Interviewer: How does a small helical protein hold a surface that mixes long, positively charged side chains with aromatic and greasy patches? That is the problem posed by our target, an excisionase-family DNA binding domain-containing protein from Ruminococcus.

The target sequence is: MKPTNDYRPLMLPINATAERSGLSAYIIRKWSLDGTIKAIRAGNKIYVNNDSLDEYLNCTSLYTDTEQAVKPISAKLT

The 88-residue starting minibinder is: SSEEILRMHRYELRVSKENIRDKLRQNPNASPAQRRLASEAIARIERESRRFLAAVQRAPQNAERSLNRAPNAFERIYDEFEEAFAAN

Predicted complex (target, then binder):
């Protein structure tokens, strides 16, 4: 299904999240359990908020790119 | 690290067994068959945990790759338990 109003987070199990993101299931589980990314446990399954994962990945840039992540229009003054 | 991997494992083991026990607590009128299903599921979870720990002891360099095998098995065991529980 293709949502037309995408204000609901994309919630996927850990293995599906790993497949979608290209990251290992180990790191997805670690980040879910330690709170680095948002996730819930429904029954005995962990469902990962993939919007939170994508946001985390966008915010964890190399040290040299930190200043540009906030204001790309004017970040290159010096 | 091996210490972090074992800590994560112990957490998942504890949570997985508690989820089965919570099912019983939420169903105080559970039948003897339903209680037997819960006991069997817990035993299966403990066996998978022992399999994981033995594998880590045997080949510690594979611990990170194998970490998800145990919780994946726990998830499968719970799903089978819940389906059988609901059918009784």
């Amino acid at each position: 299904m293709k949502p037309t109003n995408d204000y609901r987070p994309l919630m996927l199990p850990i293995n599906a999240t790993a497949e979608r993101s290209g990251l290992s299931a180990y790191i997805i589980r670690k980040w879910s359990l330690d709170g680095t990314i948002k996730a819930i446990r429904a029954g005995n399954k962990i469902y990962v908020n993939n919007d939170s994962l994508d946001e985390y990945l966008n915010c964890t840039s190399l040290y040299t790119d930190t200043e540009q992540a906030v204001k790309p229009i004017s970040a290159k003054l010096t | 690290s091996s210490e972090e991997i074992l800590r994560m494992h112990r957490y998942e083991l504890r949570v997985s067994k508690e989820n089965i026990r919570d099912k019983l607590r939420q169903n105080p009128n559970a039948s003897p068959a339903q209680r037997r299903l819960a006991s069997e599921a817990i035993a299966r979870i403990e066996r998978e945990s022992r399999r994981f720990l033995a594998a880590v002891q045997r080949a510690p360099q594979n611990a990170e790759r194998s970490l998800n095998r145990a919780p994946n098995a726990f998830e499968r065991i719970y799903d089978e338990f819940e389906e059988a529980f609901a059918a009784n």

Designer: Every structure and binding effect here is computed, and none of these binders has been made or measured. Each variant is compared with the reference, the best design so far. Swapped residues are always the binder's.

Interviewer: The start has no reliable pose, so its contacts are unknown. Is N19→K/F74→Y, in helices 1 and 3, expected to keep, gain or lose binding?

Designer: Likely to lose binding. The variant finds no reliable pose either, so no contact explains the loss.

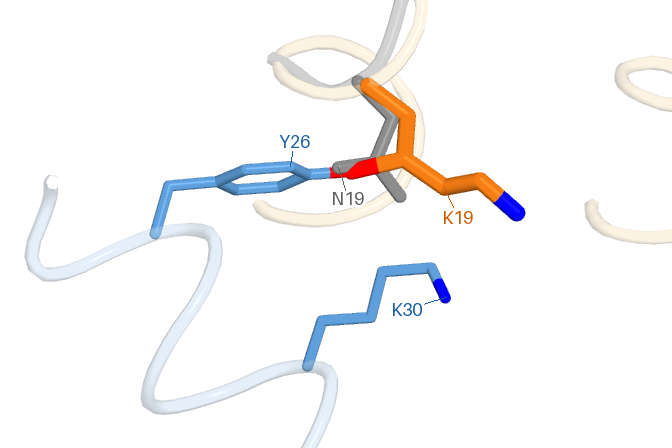
N19→K near target Y26 and K30, with the old binder overlaid on the new pose, the old side chain gray, the new orange and target residues blue. Dashes in these pictures mark polar contacts in a single prediction; the text counts only contacts that most of the models share.

Interviewer: Could S2→L/P71→S, also in helices 1 and 3 of the unplaced start, cost the binder some grip?

Designer: No, the predicted grip tightens greatly, and this becomes the reference. S71 rests against target R29, while L2 makes no lasting contact. Removing a proline may let helix 3 form properly, though neither swap is seen alone.

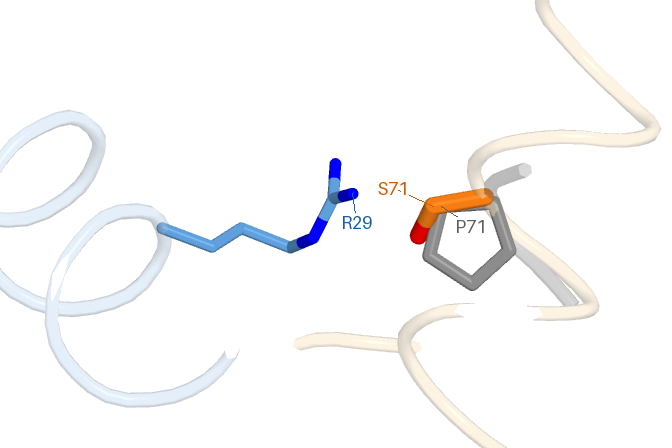
P71→S beside target R29.

Interviewer: In helix 1, M8 lies against target Y26, R29, K30 and L33, and E12 forms salt bridges with R29 and R41 and touches L33. Is M8→A/E12→D an improvement?

Designer: No, a large predicted step backward, with no settled pose. Both side chains get shorter, so they may no longer reach their partners.

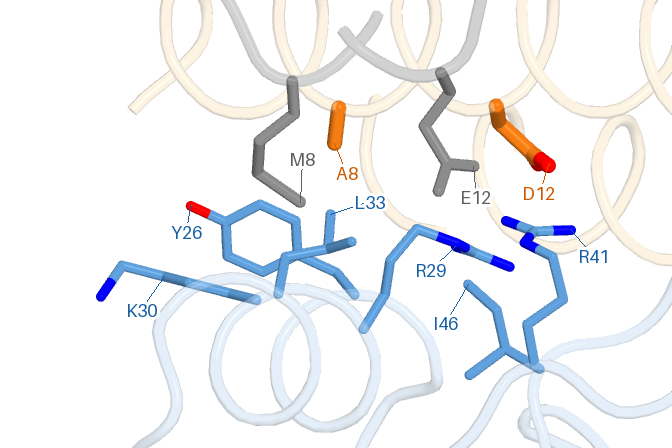
M8→A/E12→D with target Y26, R29, K30, L33, R41 and I46.

Interviewer: M8 has those same neighbors, and N19 hydrogen-bonds to target N44 and the backbone of G43. Would M8→W/N19→Y help or hurt?

Designer: Hurt badly, in the prediction, and the pose becomes uncertain. Rigid rings may fit poorly where a flexible methionine and a small amide sat, but either swap could be responsible.

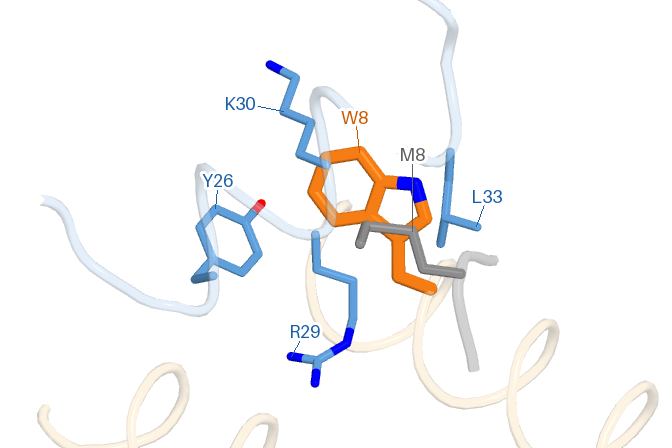
M8→W with target Y26, R29, K30 and L33.

Interviewer: N68, in helix 3, hydrogen-bonds to target N15 and R29. What is expected of N68→D?

Designer: A likely gain in binding, and we carry it forward. D68 sits against target A25 and forms a salt bridge with R29. Aspartate is about the size of asparagine, so the added negative charge beside arginine probably explains the gain.

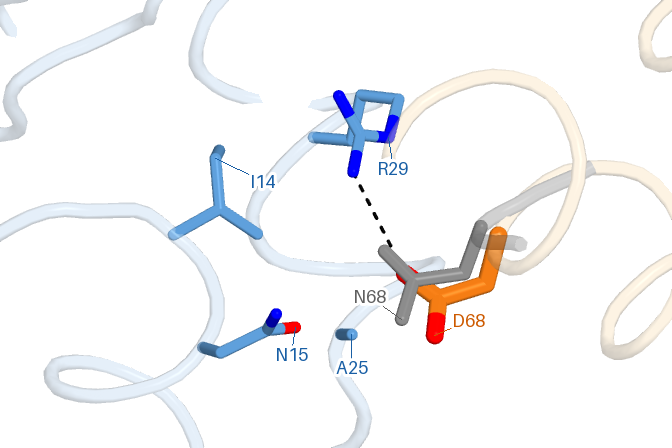
N68→D with target I14, N15, A25 and R29.

Interviewer: V15 leans on target R41. In helix 3, E75 pairs with R29 and touches K45, while Y78 covers G43 and N44. Could V15→L/E75→K/Y78→K loosen the grip?

Designer: Yes, the modelled grip loosens sharply, leaving no dependable pose. New lysines facing a basic surface could be repelled, although the leucine may contribute too.

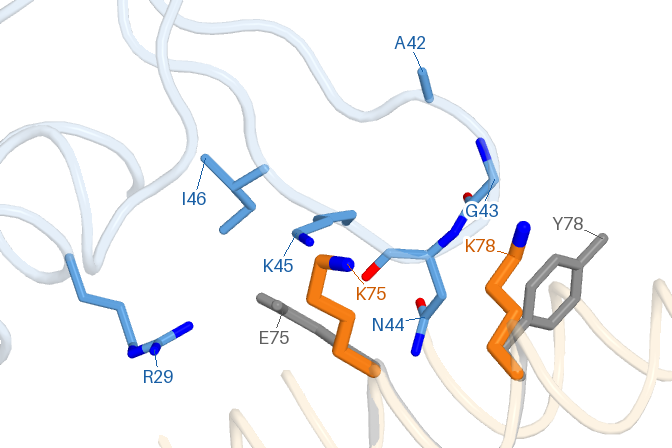
E75→K/Y78→K overlaid on the earlier pose, near target R29, G43, N44 and K45.

Interviewer: E12 touches target L33 and pairs with R41, and the backbone of F74 hydrogen-bonds to N44. Does E12→L/F74→Y improve on the reference?

Designer: No, it's a predicted step backward. L12 only grazes target R29 and R41, Y74 has no stable contact, and binder E75 loses its salt bridge to R29. Leucine cannot replace the charge pairing with R41, which is one plausible cause.

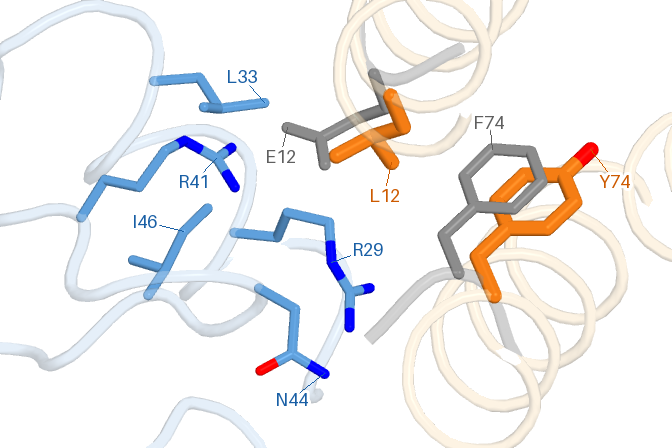
E12→L/F74→Y with target R29, L33, R41, N44 and I46.

Interviewer: S1, at the tip of the chain, brushes target Y26. E4, in helix 1, hydrogen-bonds to Y26 and pairs with K30, and N19 holds G43 and N44. Would S1→G/E4→R/N19→Q help or hurt?

Designer: It is predicted to hurt a great deal, and no clear pose remains. Arginine puts a positive charge beside target K30, and glutamine may be too long for asparagine's hydrogen bonds. Their effects can't be separated.

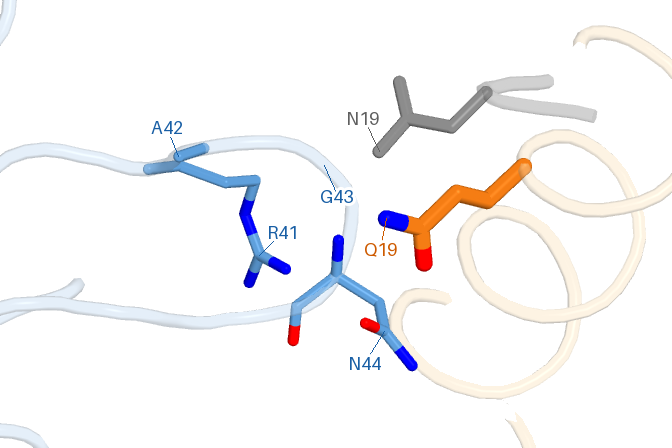
N19→Q with target R41, A42, G43 and N44.

Interviewer: I5 in helix 1 and L67 in helix 3 both press on target Y26, while terminal N88 has no steady partner. Should I5→P/L67→V/N88→Q keep, gain or lose binding?

Designer: Likely to gain, making it the new reference. P5 only skims Y26, V67 still touches it, and Q88 stays free. Binder E4 now also packs against that ring. Smaller neighbors may let the tyrosine settle differently, but no single swap can take the credit.

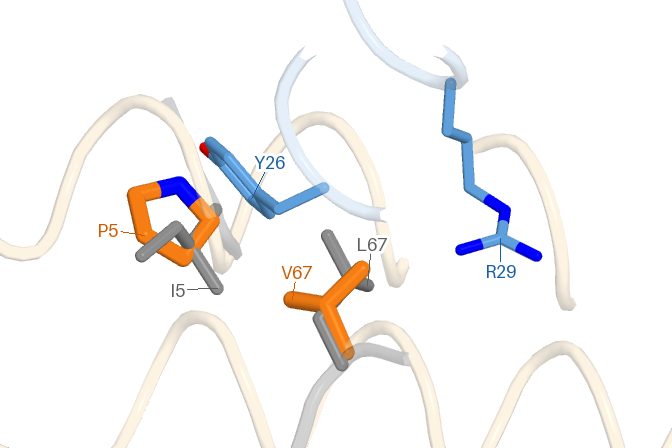
L67→V and I5→P with target Y26 and R29.

Interviewer: D68 now touches target A25 and Y26, hydrogen-bonds to the Y26 backbone and pairs with R29. Could D68→E cost some grip?

Designer: No, the computed grip stays about as before, and the reference keeps D68. Glutamate preserves those contacts and also lies along R29. Charge seems to matter more here than exact length.

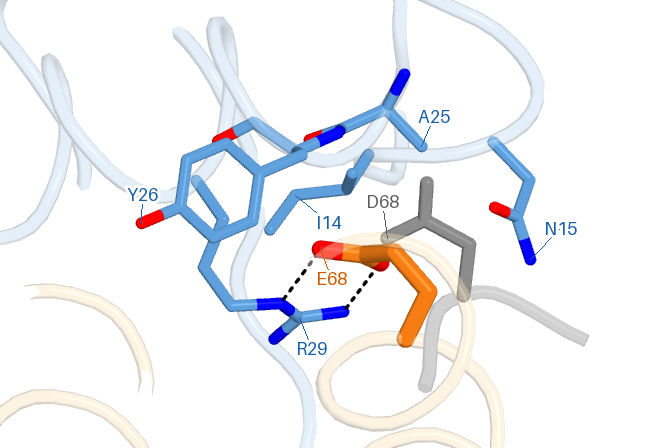
D68→E with target I14, N15, A25, Y26 and R29.

Interviewer: E4 engages target Y26 and K30, E64 in helix 3 touches Y26, and S71 meets R29. Is E4→N/E64→Q/S71→R an improvement?

Designer: No, predicted binding falls a long way, and the placement is uncertain. Removing two acids while setting an arginine against R29 probably spoils the charge match.

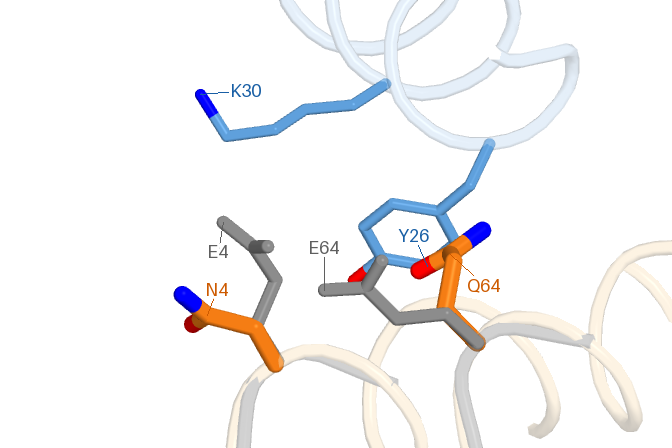
E4→N/E64→Q overlaid on the earlier pose, with target Y26 and K30.

Interviewer: In helix 3, N72 hydrogen-bonds to target N15, and E75 rests on K45. Would N72→S/E75→R help or hurt?

Designer: Hurt, by a wide computed margin. S72 hardly reaches N15, though R75 still touches K45. Binder E12, S71 and Y78 lose contact with target L33, R29 and G43, respectively. A lost hydrogen bond and like charges side by side may together shift the interface.

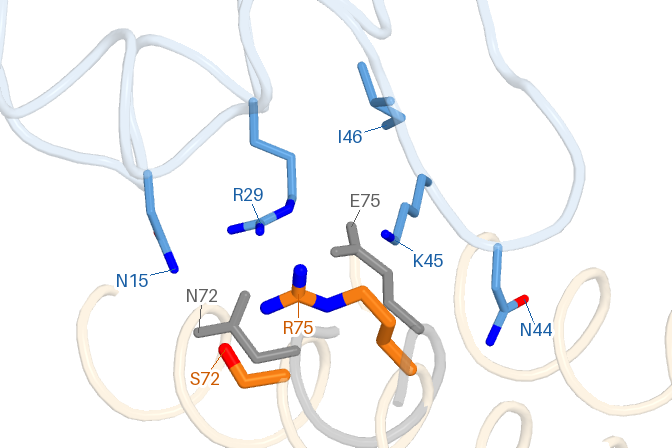
E75→R/N72→S with target N15, R29, N44, K45 and I46.

Interviewer: With E64 on target Y26, N72 on N15 and E75 on K45, what is expected of E64→Q/N72→L/E75→Q?

Designer: Likely a heavy loss of binding, without a trustworthy pose. Leucine's side chain cannot hydrogen-bond to N15, and two acids disappear. This suggests the design can suffer even when no positive charge is added.

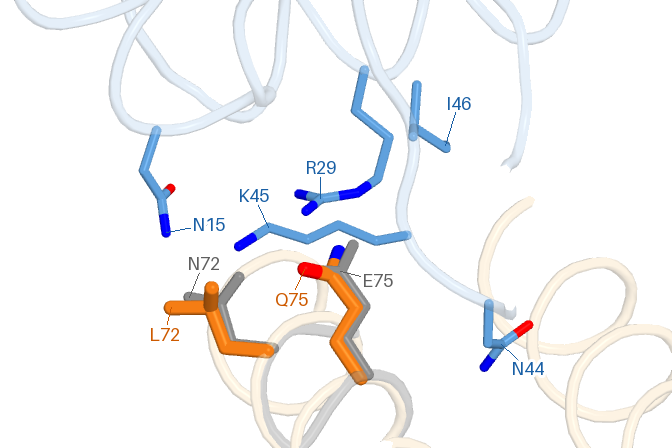
E75→Q/N72→L overlaid on the earlier pose, near target N15, R29 and K45.

Interviewer: P5 skims target Y26, V67 touches it, and D68 holds A25, Y26 and R29. Could P5→I/V67→L/D68→E weaken the grip?

Designer: Yes, the predicted grip loosens. I5 and L67 both lie on Y26, and E68 keeps the R29 salt bridge but lacks the Y26 backbone bond. Binder E4 stops packing on Y26, E12 on L33, and S71 on R29. Since D68→E alone is neutral, the restored larger residues are the likelier cause.

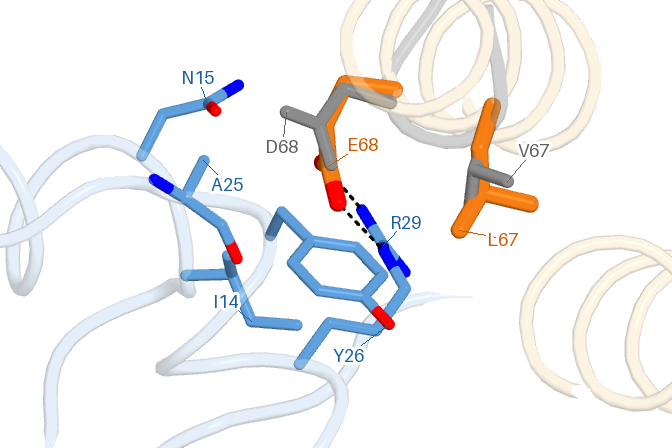
D68→E and V67→L with target I14, N15, A25, Y26 and R29.

Interviewer: P5 again skims target Y26, V15 leans on R41, and S71 meets R29. Does P5→I/V15→I/S71→L beat the reference?

Designer: No, it's a step backward in the model. I5 packs on Y26, I15 on R41 and L71 on R29, and binder N72 gains a hydrogen bond to R29. But E4 again stops packing on Y26. That may matter, though the contacts don't clearly explain the loss.

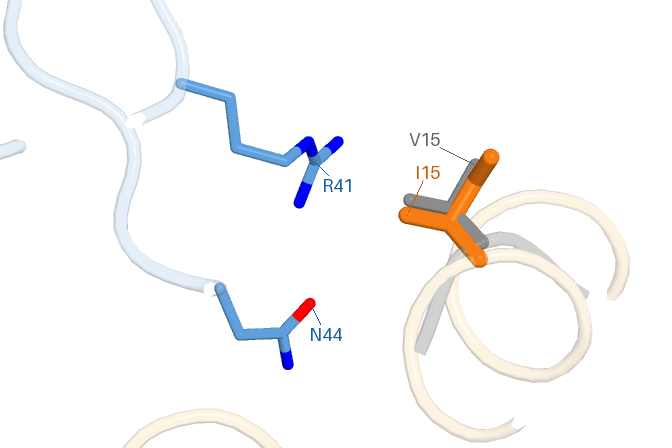
V15→I with target R41 and N44.

Interviewer: P5 is at the edge of target Y26, E12 holds L33 and R41, and F74 just brushes N44. Would P5→V/E12→S/F74→Y help or hurt?

Designer: Hurt considerably, by prediction. V5 packs on Y26 and the Y74 backbone bonds to N44, but S12 has no steady partner. Binder E4 loses its packing on Y26, and Y78 on G43. The missing R41 salt bridge is a likely contributor, since every variant replacing E12 fares worse, though always alongside other swaps.

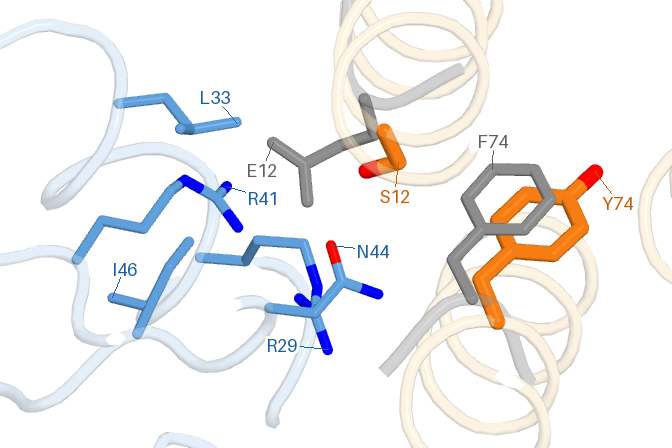
E12→S/F74→Y with target R29, L33, R41, N44 and I46.

Interviewer: Which design is best overall?

Designer: The one carrying S2→L/I5→P/L67→V/N68→D/P71→S/N88→Q. It is predicted to bind far better than the start, with a confidently modelled interface.

Its sequence is: SLEEPLRMHRYELRVSKENIRDKLRQNPNASPAQRRLASEAIARIERESRRFLAAVQRAPQNAERSVDRASNAFERIYDEFEEAFAAQ

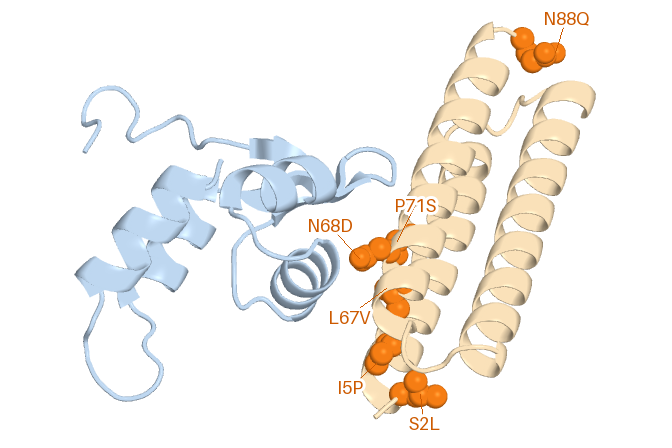
The final complex, with the target pale blue, the binder pale orange and side chains that differ from the start as orange spheres.

Interviewer: What does this target want from a binder?

Designer: The predictions favor acids facing its basic residues: binder E4 at target K30, E12 at R41, and aspartate or glutamate at 68 for R29, with E75 beside K45. Position 68 has the cleanest evidence, because only it was changed alone.

They also favor moderately sized packing groups. Binder M8 spans target Y26, R29, K30 and L33, Y11 touches L33, and V15 meets R41. E64 and V67 flank Y26, with P5 at its edge, and small S71 sits against R29. At the target's loop, binder S16 and N19 supply hydrogen bonds to N44, N19 also bonds to G43, and Y78 covers both. Binder N72 offers an amide to target N15.

The predictions argue against adding positive charge to this face, removing its acids, greatly resizing M8, replacing N19 or N72, or keeping proline at 71. Those cautions come from combined swaps, so each is an inference.